# Designing a minibinder for a Prevotellaceae nucleotidyl transferase domain

The target is a polymerase nucleotidyl transferase domain-containing protein from Prevotellaceae.

Target sequence: MRTVQDYIAIIRQNSSKITQDFGIKTLRIFGSVSRNEQTEQSDLDVCVETETPNPFLLADLKEFLEGLFKCSVDVVRIHKNMNPFFKSRIERDGIYAIS

Starting binder: MKDELKLELFEHFIKSIKKSENSNDPKIKKHIKEINKMLKGLEKHPKELVKVGYQIAFYYFEEIFTEEIRRKIFGDEGVKKFKEILEKVEKMF

In silico complex, binder last:
């Protein structure tokens, strides 16, 4: 089973592609993986800051990461209108892979 | 379960957009035109429509629409339903 550091290492190996092809400024791992609570069936949850709010690029990133890790991936974009309680959980749990 | 909630959110969004297609409000007309253009580009690619539909619904509801526009398109109960589904998704992280 992958640790959060295993995910971070692979993401960093692909950071040029992730930033350039999908317009990603930062990427954090959050959710169960960031809390060391993951199982073999757990999603990888990532939170991103993007150059533009493009829903097609977010869907493409999700698909790319799912191919890379062979697990379900959820991509959440930081924006100023998001639920402040949810945002604060991401800030609490988030571990930067791309910054 | 999370994917089921995301599909439900997208379906709720699309139903509400279709009800507003004949709006006289210029801001709503502009949003409907933009959304329909995105969806028309995807109708030949139904796998992409499923994958991206949640992201479009989320982007427009959460970031583009004002509260006034949300209420006009969805009604008070429709806005409440959208927020309830989204909150369920957020709790699954």

All structures and binding changes here are computed by a model rather than measured.

## The target's helix and nearby strands

Round 1 swaps the binder's Lys6 to Tyr, Val52 to Ile and Gln55 to Val. In the starting binder, our first working design, Lys6 forms a salt bridge with target Asp74, Val52 touches target Phe56 and Ala59, and Gln55 meets target Pro55 and Leu58. The two designs bind about equally: true or false?

Prediction: False; the variant binds worse and is dropped. Tyr6 hydrogen-bonds to target Asp74, Ile52 keeps the same partners, and Val55 loses target Leu58. The missing salt bridge or the shorter reach could be responsible.

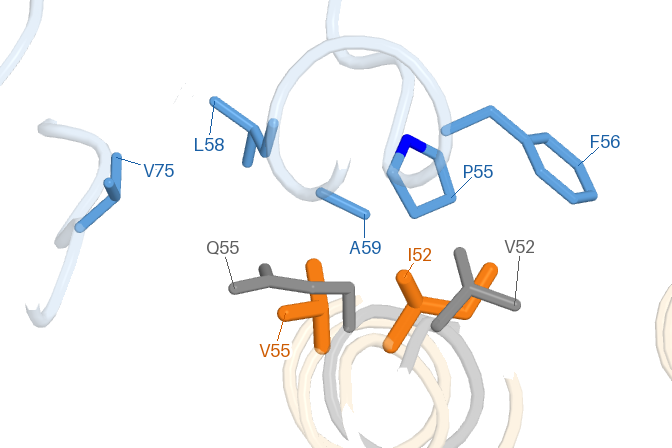
Val52 to Ile and Gln55 to Val near target Pro55, Phe56 and Leu58, with old side chains gray, new ones orange and target residues blue. Here and below, any dashes link polar atoms that lie close in one sampled model; only those that persist from model to model count as bonds in the text.

Round 2 swaps Leu42 to Phe, Glu48 to Leu and Phe93 to Asn. Leu42 touches target Phe56, Glu48 sits near the like charges of target Asp60 and Glu63, and Phe93 nestles among target Phe30, Asp45, Asp74, Val76 and Phe86. Keep or toss?

Prediction: Toss; binding worsens greatly. The model cannot place the binder reliably. Small, polar asparagine may fill the ring's pocket poorly, though any of the swaps could contribute.

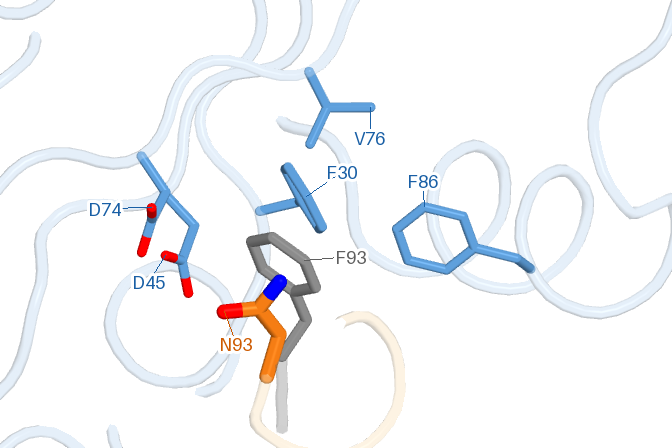
Phe93 to Asn, overlaid on the earlier pose, among target Phe30, Val76 and Phe86.

## Around the target's His79 loop and Phe86

Round 3 swaps Glu62 to His and Lys91 to Thr. Glu62 has a backbone hydrogen bond with target Asn81, while Lys91 only grazes target Arg89. Does this undermine what the working design does well?

Prediction: Yes, binding weakens, so neither swap stays. His62 retains the backbone bond and leans on target His79, while Thr91 has no lasting contact. These contacts do not explain the decline.

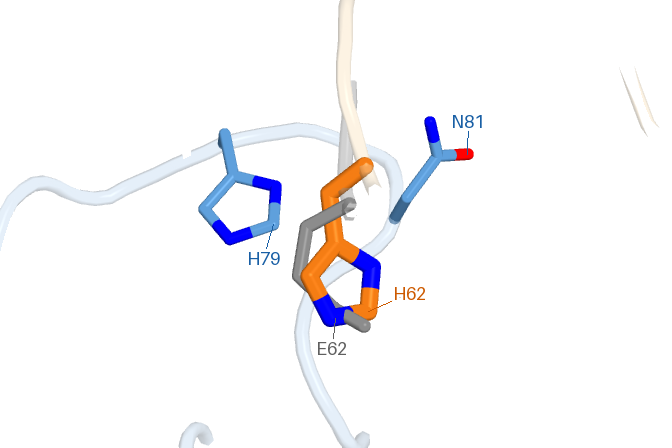
Glu62 to His beside target His79 and Asn81.

Round 4 swaps Glu63 to Val, Glu90 to Asn and the peripheral Lys91 to Ser. Glu63 forms a salt bridge with target Arg77 and touches His79, while Glu90 engages target Asn83, Phe86 and Arg89. Is the binder stickier?

Prediction: No, far less sticky, and the variant is discarded. No dependable pose emerges. Removing the acid opposite target Arg77 might matter, but its effect is not isolated.

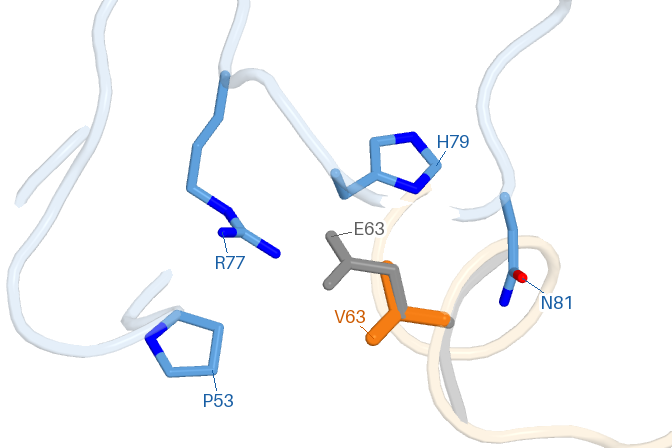
Glu63 to Val, overlaid on the earlier pose, near target Arg77 and His79.

## The Phe30 pocket and the Pro55 patch on the target

Round 5 swaps Lys51 to Leu and Phe93 to Leu. Lys51 pairs with the opposite charge of target Glu63, and Phe93 occupies the pocket by target Phe30. Binding stays about equal: true or false?

Prediction: False; it is far worse, and the working design stands. The binder's placement is uncertain. Leucine may fit the pocket badly despite being hydrophobic, or may be unsuitable at binder position 51.

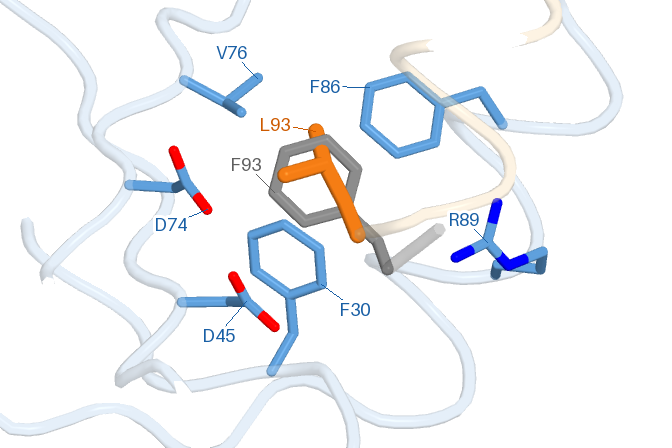
Phe93 to Leu among target Phe30, Val76 and Phe86.

Round 6 swaps Ile56 to Val and Tyr59 to Phe. Both original residues rest against target Pro55, and Tyr59 also reaches target Pro53. Keep or toss, binding-wise?

Prediction: Either; binding is about the same, and the working design is retained. Both replacements preserve these contacts, suggesting that the extra methyl and hydroxyl groups contribute little.

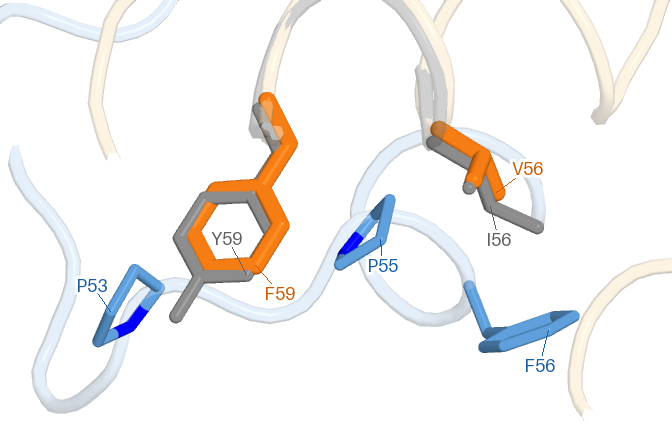
Ile56 to Val and Tyr59 to Phe beside target Pro53, Pro55 and Phe56.

Round 7 swaps Met38 to Trp, Lys47 to Glu and Val79 to Ile. Of these, only Met38 has a steady partner, target Phe56. Do the swaps undermine binding?

Prediction: Yes, severely, so they are dropped. Trp38 spreads across target Asn54, Pro55 and Phe56, while the other two stay out of contact. The wider contact leaves the loss unexplained, though the bulky ring might strain the fit.

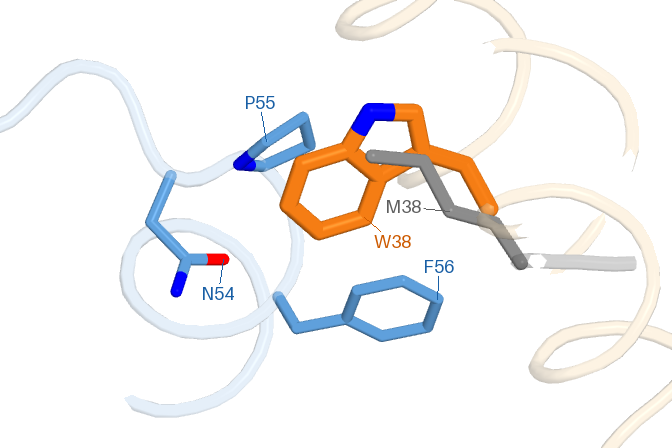
Met38 to Trp against target Asn54, Pro55 and Phe56.

Round 8 swaps Val89 to Ile and Phe93 to Met. Val89 has no regular target contact, and Phe93 sits in the pocket. Does this make the binder stickier?

Prediction: Yes, stickier, and this becomes the working design. Met93 keeps all the ring's partners and adds a backbone hydrogen bond with target Arg89, although binder Glu90 loses its bond to target Asn83. Flexible methionine may fit the pocket better, and Ile89, still out of contact, could help indirectly.

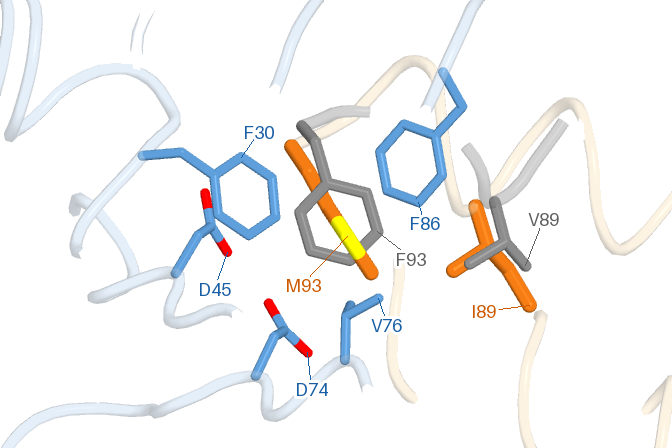
Phe93 to Met and Val89 to Ile, with target Phe30, Val76 and Phe86.

## The binder's middle helices and tail

Round 9 swaps Gly41 to Glu and Lys51 to Glu. Gly41 has no steady partner, while Lys51 forms its salt bridge with target Glu63. The variant and the working design bind about equally: true or false?

Prediction: True, so the working design stays. Glu41 reaches target Phe56, Glu51 lies against target Ala59 and Lys62, and binder Gln55 hydrogen-bonds to the backbone of target Val75. These gains may offset the lost salt bridges to target Glu63 and Asp45.

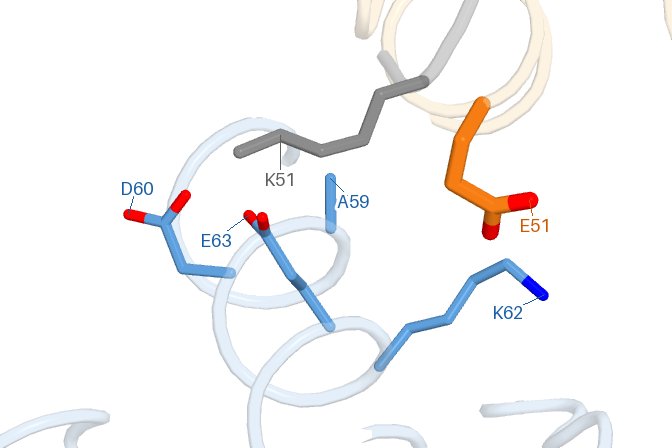
Lys51 to Glu near target Ala59, Lys62 and Glu63.

Round 10 swaps Ile56 to Trp, Phe58 to Trp and Met93 to Ile. The originals touch the target's Pro55, His79 and pocket, respectively. Keep or toss?

Prediction: Toss; binding falls sharply. Trp56 covers target Pro55 and Phe56, and Trp58 shifts to target Phe86, which Ile93 fails to reach. Crowding by the tryptophans or a poorly fitting branched residue in the pocket could explain it.

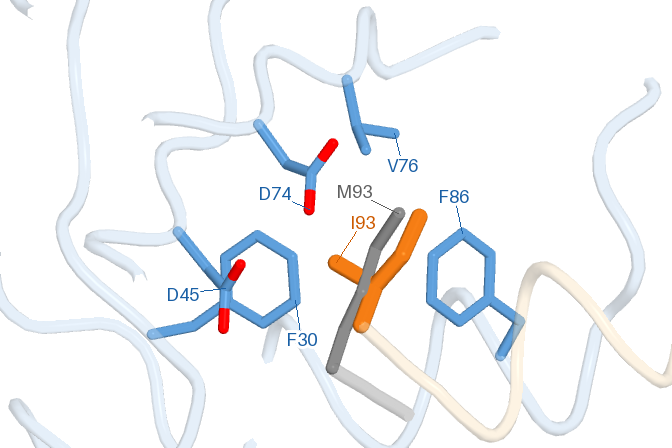
Met93 to Ile with target Phe30, Val76 and Phe86.

Round 11 swaps Gly41 to Glu, Lys51 to Glu and Phe58 to Val. Gly41 lacks a partner, Lys51 pairs with target Glu63, and Phe58 leans on target His79. Does this undermine the working design?

Prediction: No, binding improves greatly, and all three swaps carry forward. The glutamates repeat their round 9 contacts, so Val58 makes the difference in this background, despite having no steady target contact. Removing the ring may let the target's loop settle, as binder Glu62 now hydrogen-bonds to target His79. That bond also appears in round 10, so it cannot guarantee a gain.

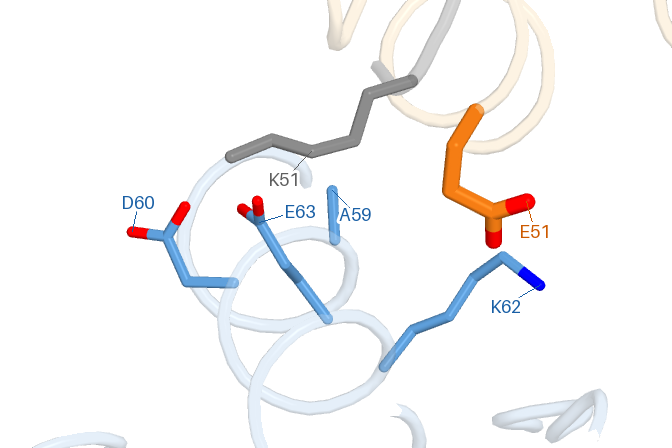
Lys51 to Glu alongside target Ala59, Asp60, Lys62 and Glu63.

Round 12 swaps Leu42 to Ile, Glu90 to Phe and Met93 to Gln. Leu42 meets target Phe56, Glu90 contacts target Phe86 and Arg89, and Met93 fills the pocket. Is the result stickier?

Prediction: No, less sticky, and it is set aside. Ile42 keeps its partner and Phe90 adds target Phe30 and Ile90. Gln93 hydrogen-bonds with target Ser32 and Asp74 but loses Val76 and Phe86, so the polar bonds may not repay the lost hydrophobic contact.

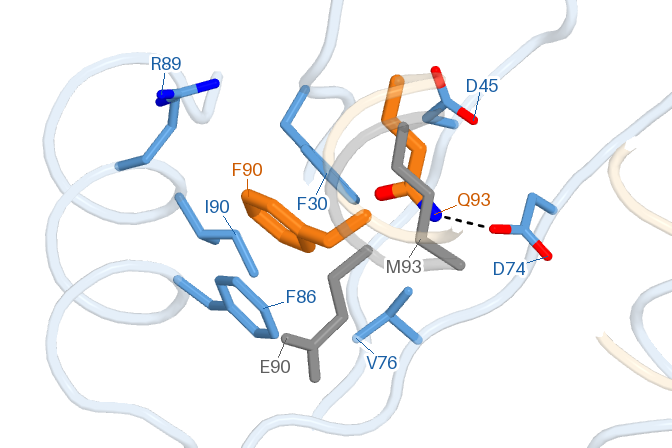
Met93 to Gln and Glu90 to Phe near target Phe30, Asp74, Phe86 and Ile90.

## Around the target's prolines and Arg77

Round 13 swaps Gln55 to Leu and Tyr59 to Leu. Gln55 touches target Pro55 and Leu58 and bonds to the Val75 backbone, while Tyr59 meets target Pro53. Binding is about equal: true or false?

Prediction: True, and the working design is unchanged. Leu55 gives up the hydrogen bond but adds target Ala59, and Leu59 touches both prolines. Extra nonpolar contact plausibly compensates.

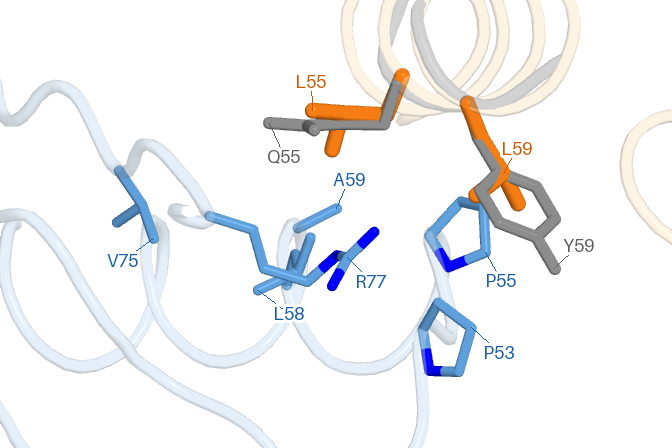
Gln55 to Leu and Tyr59 to Leu by target Pro53, Pro55, Leu58 and Ala59.

Round 14 swaps Tyr59 to Arg and Val79 to Ile. Tyr59 rests on target Pro53, and Val79 has no steady partner. Keep or toss?

Prediction: Either; binding holds level, and the swaps are not adopted. Arg59 still touches target Pro53 despite the nearby positive charge of target Arg77, suggesting a tolerant position.

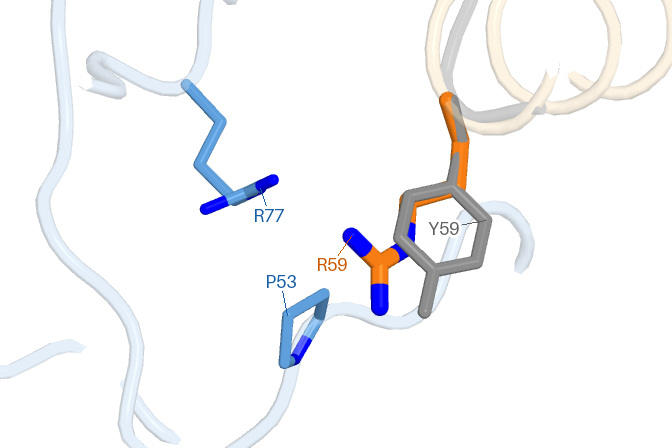
Tyr59 to Arg near target Pro53 and Arg77.

Round 15 swaps Met38 to Tyr and Gln55 to Arg. Both originals touch target Pro55, and Gln55 also engages target Leu58 and Val75. Is binding undermined?

Prediction: No, the variant keeps pace, without replacing the working design. All these contacts persist, probably because arginine, like glutamine, offers a carbon stem and a hydrogen-bond donor, while tyrosine can lie against proline.

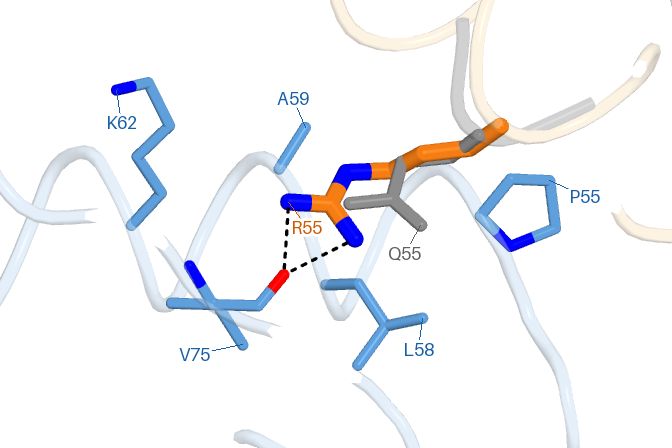
Gln55 to Arg beside target Pro55, Leu58 and Val75.

Round 16 swaps Glu41 to Pro, Leu42 to Phe and Glu63 to Gln. The first two touch target Phe56, while Glu63 pairs with target Arg77 and contacts His79. Does the binder get stickier?

Prediction: No, about equally sticky, so the working design remains. Pro41 loses contact, Phe42 keeps it, and Gln63 hydrogen-bonds to target Arg77. A neutral polar partner appears sufficient there.

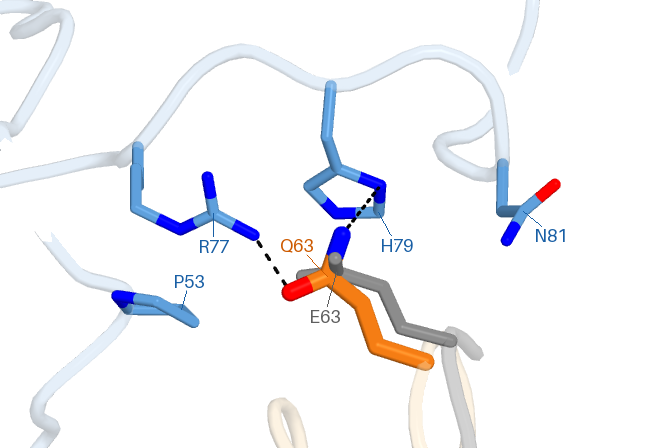
Glu63 to Gln beside target Arg77 and His79.

## What this target wants

The best design comes from round 11 and is predicted to bind far better than the start. It carries Gly41 to Glu, Lys51 to Glu, Phe58 to Val, Val89 to Ile and Phe93 to Met.

Final sequence: MKDELKLELFEHFIKSIKKSENSNDPKIKKHIKEINKMLKELEKHPKELVEVGYQIAVYYFEEIFTEEIRRKIFGDEGVKKFKEILEKIEKMM

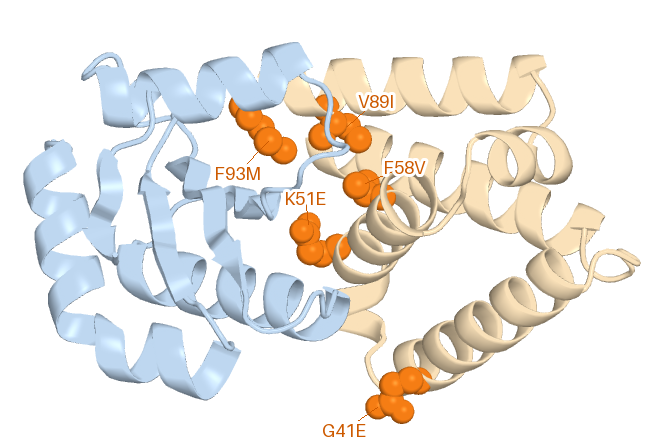
The final complex, with the target pale blue, the binder pale orange and side chains that differ from the start as orange spheres.

The predictions favor flexible, hydrophobic methionine at binder position 93, against target Phe30, Val76 and Phe86. Variants with Asn, Leu, Ile or Gln there all fare worse, though each carries other swaps. Around target Arg77 and His79, they favor a binder with small Val58, Glu62 and a hydrogen-bond acceptor, Glu or Gln, at 63.

Binder positions 38, 42, 52, 55, 56 and 59 cover the target's Pro53, Pro55 and Phe56 patch, where the model favors side chains with nonpolar surface and allows considerable variety at 55 and 59. With the caution that grouped swaps share the blame, the predictions argue against tryptophan at binder positions 38, 56 and 58, and against valine at 55 and 63.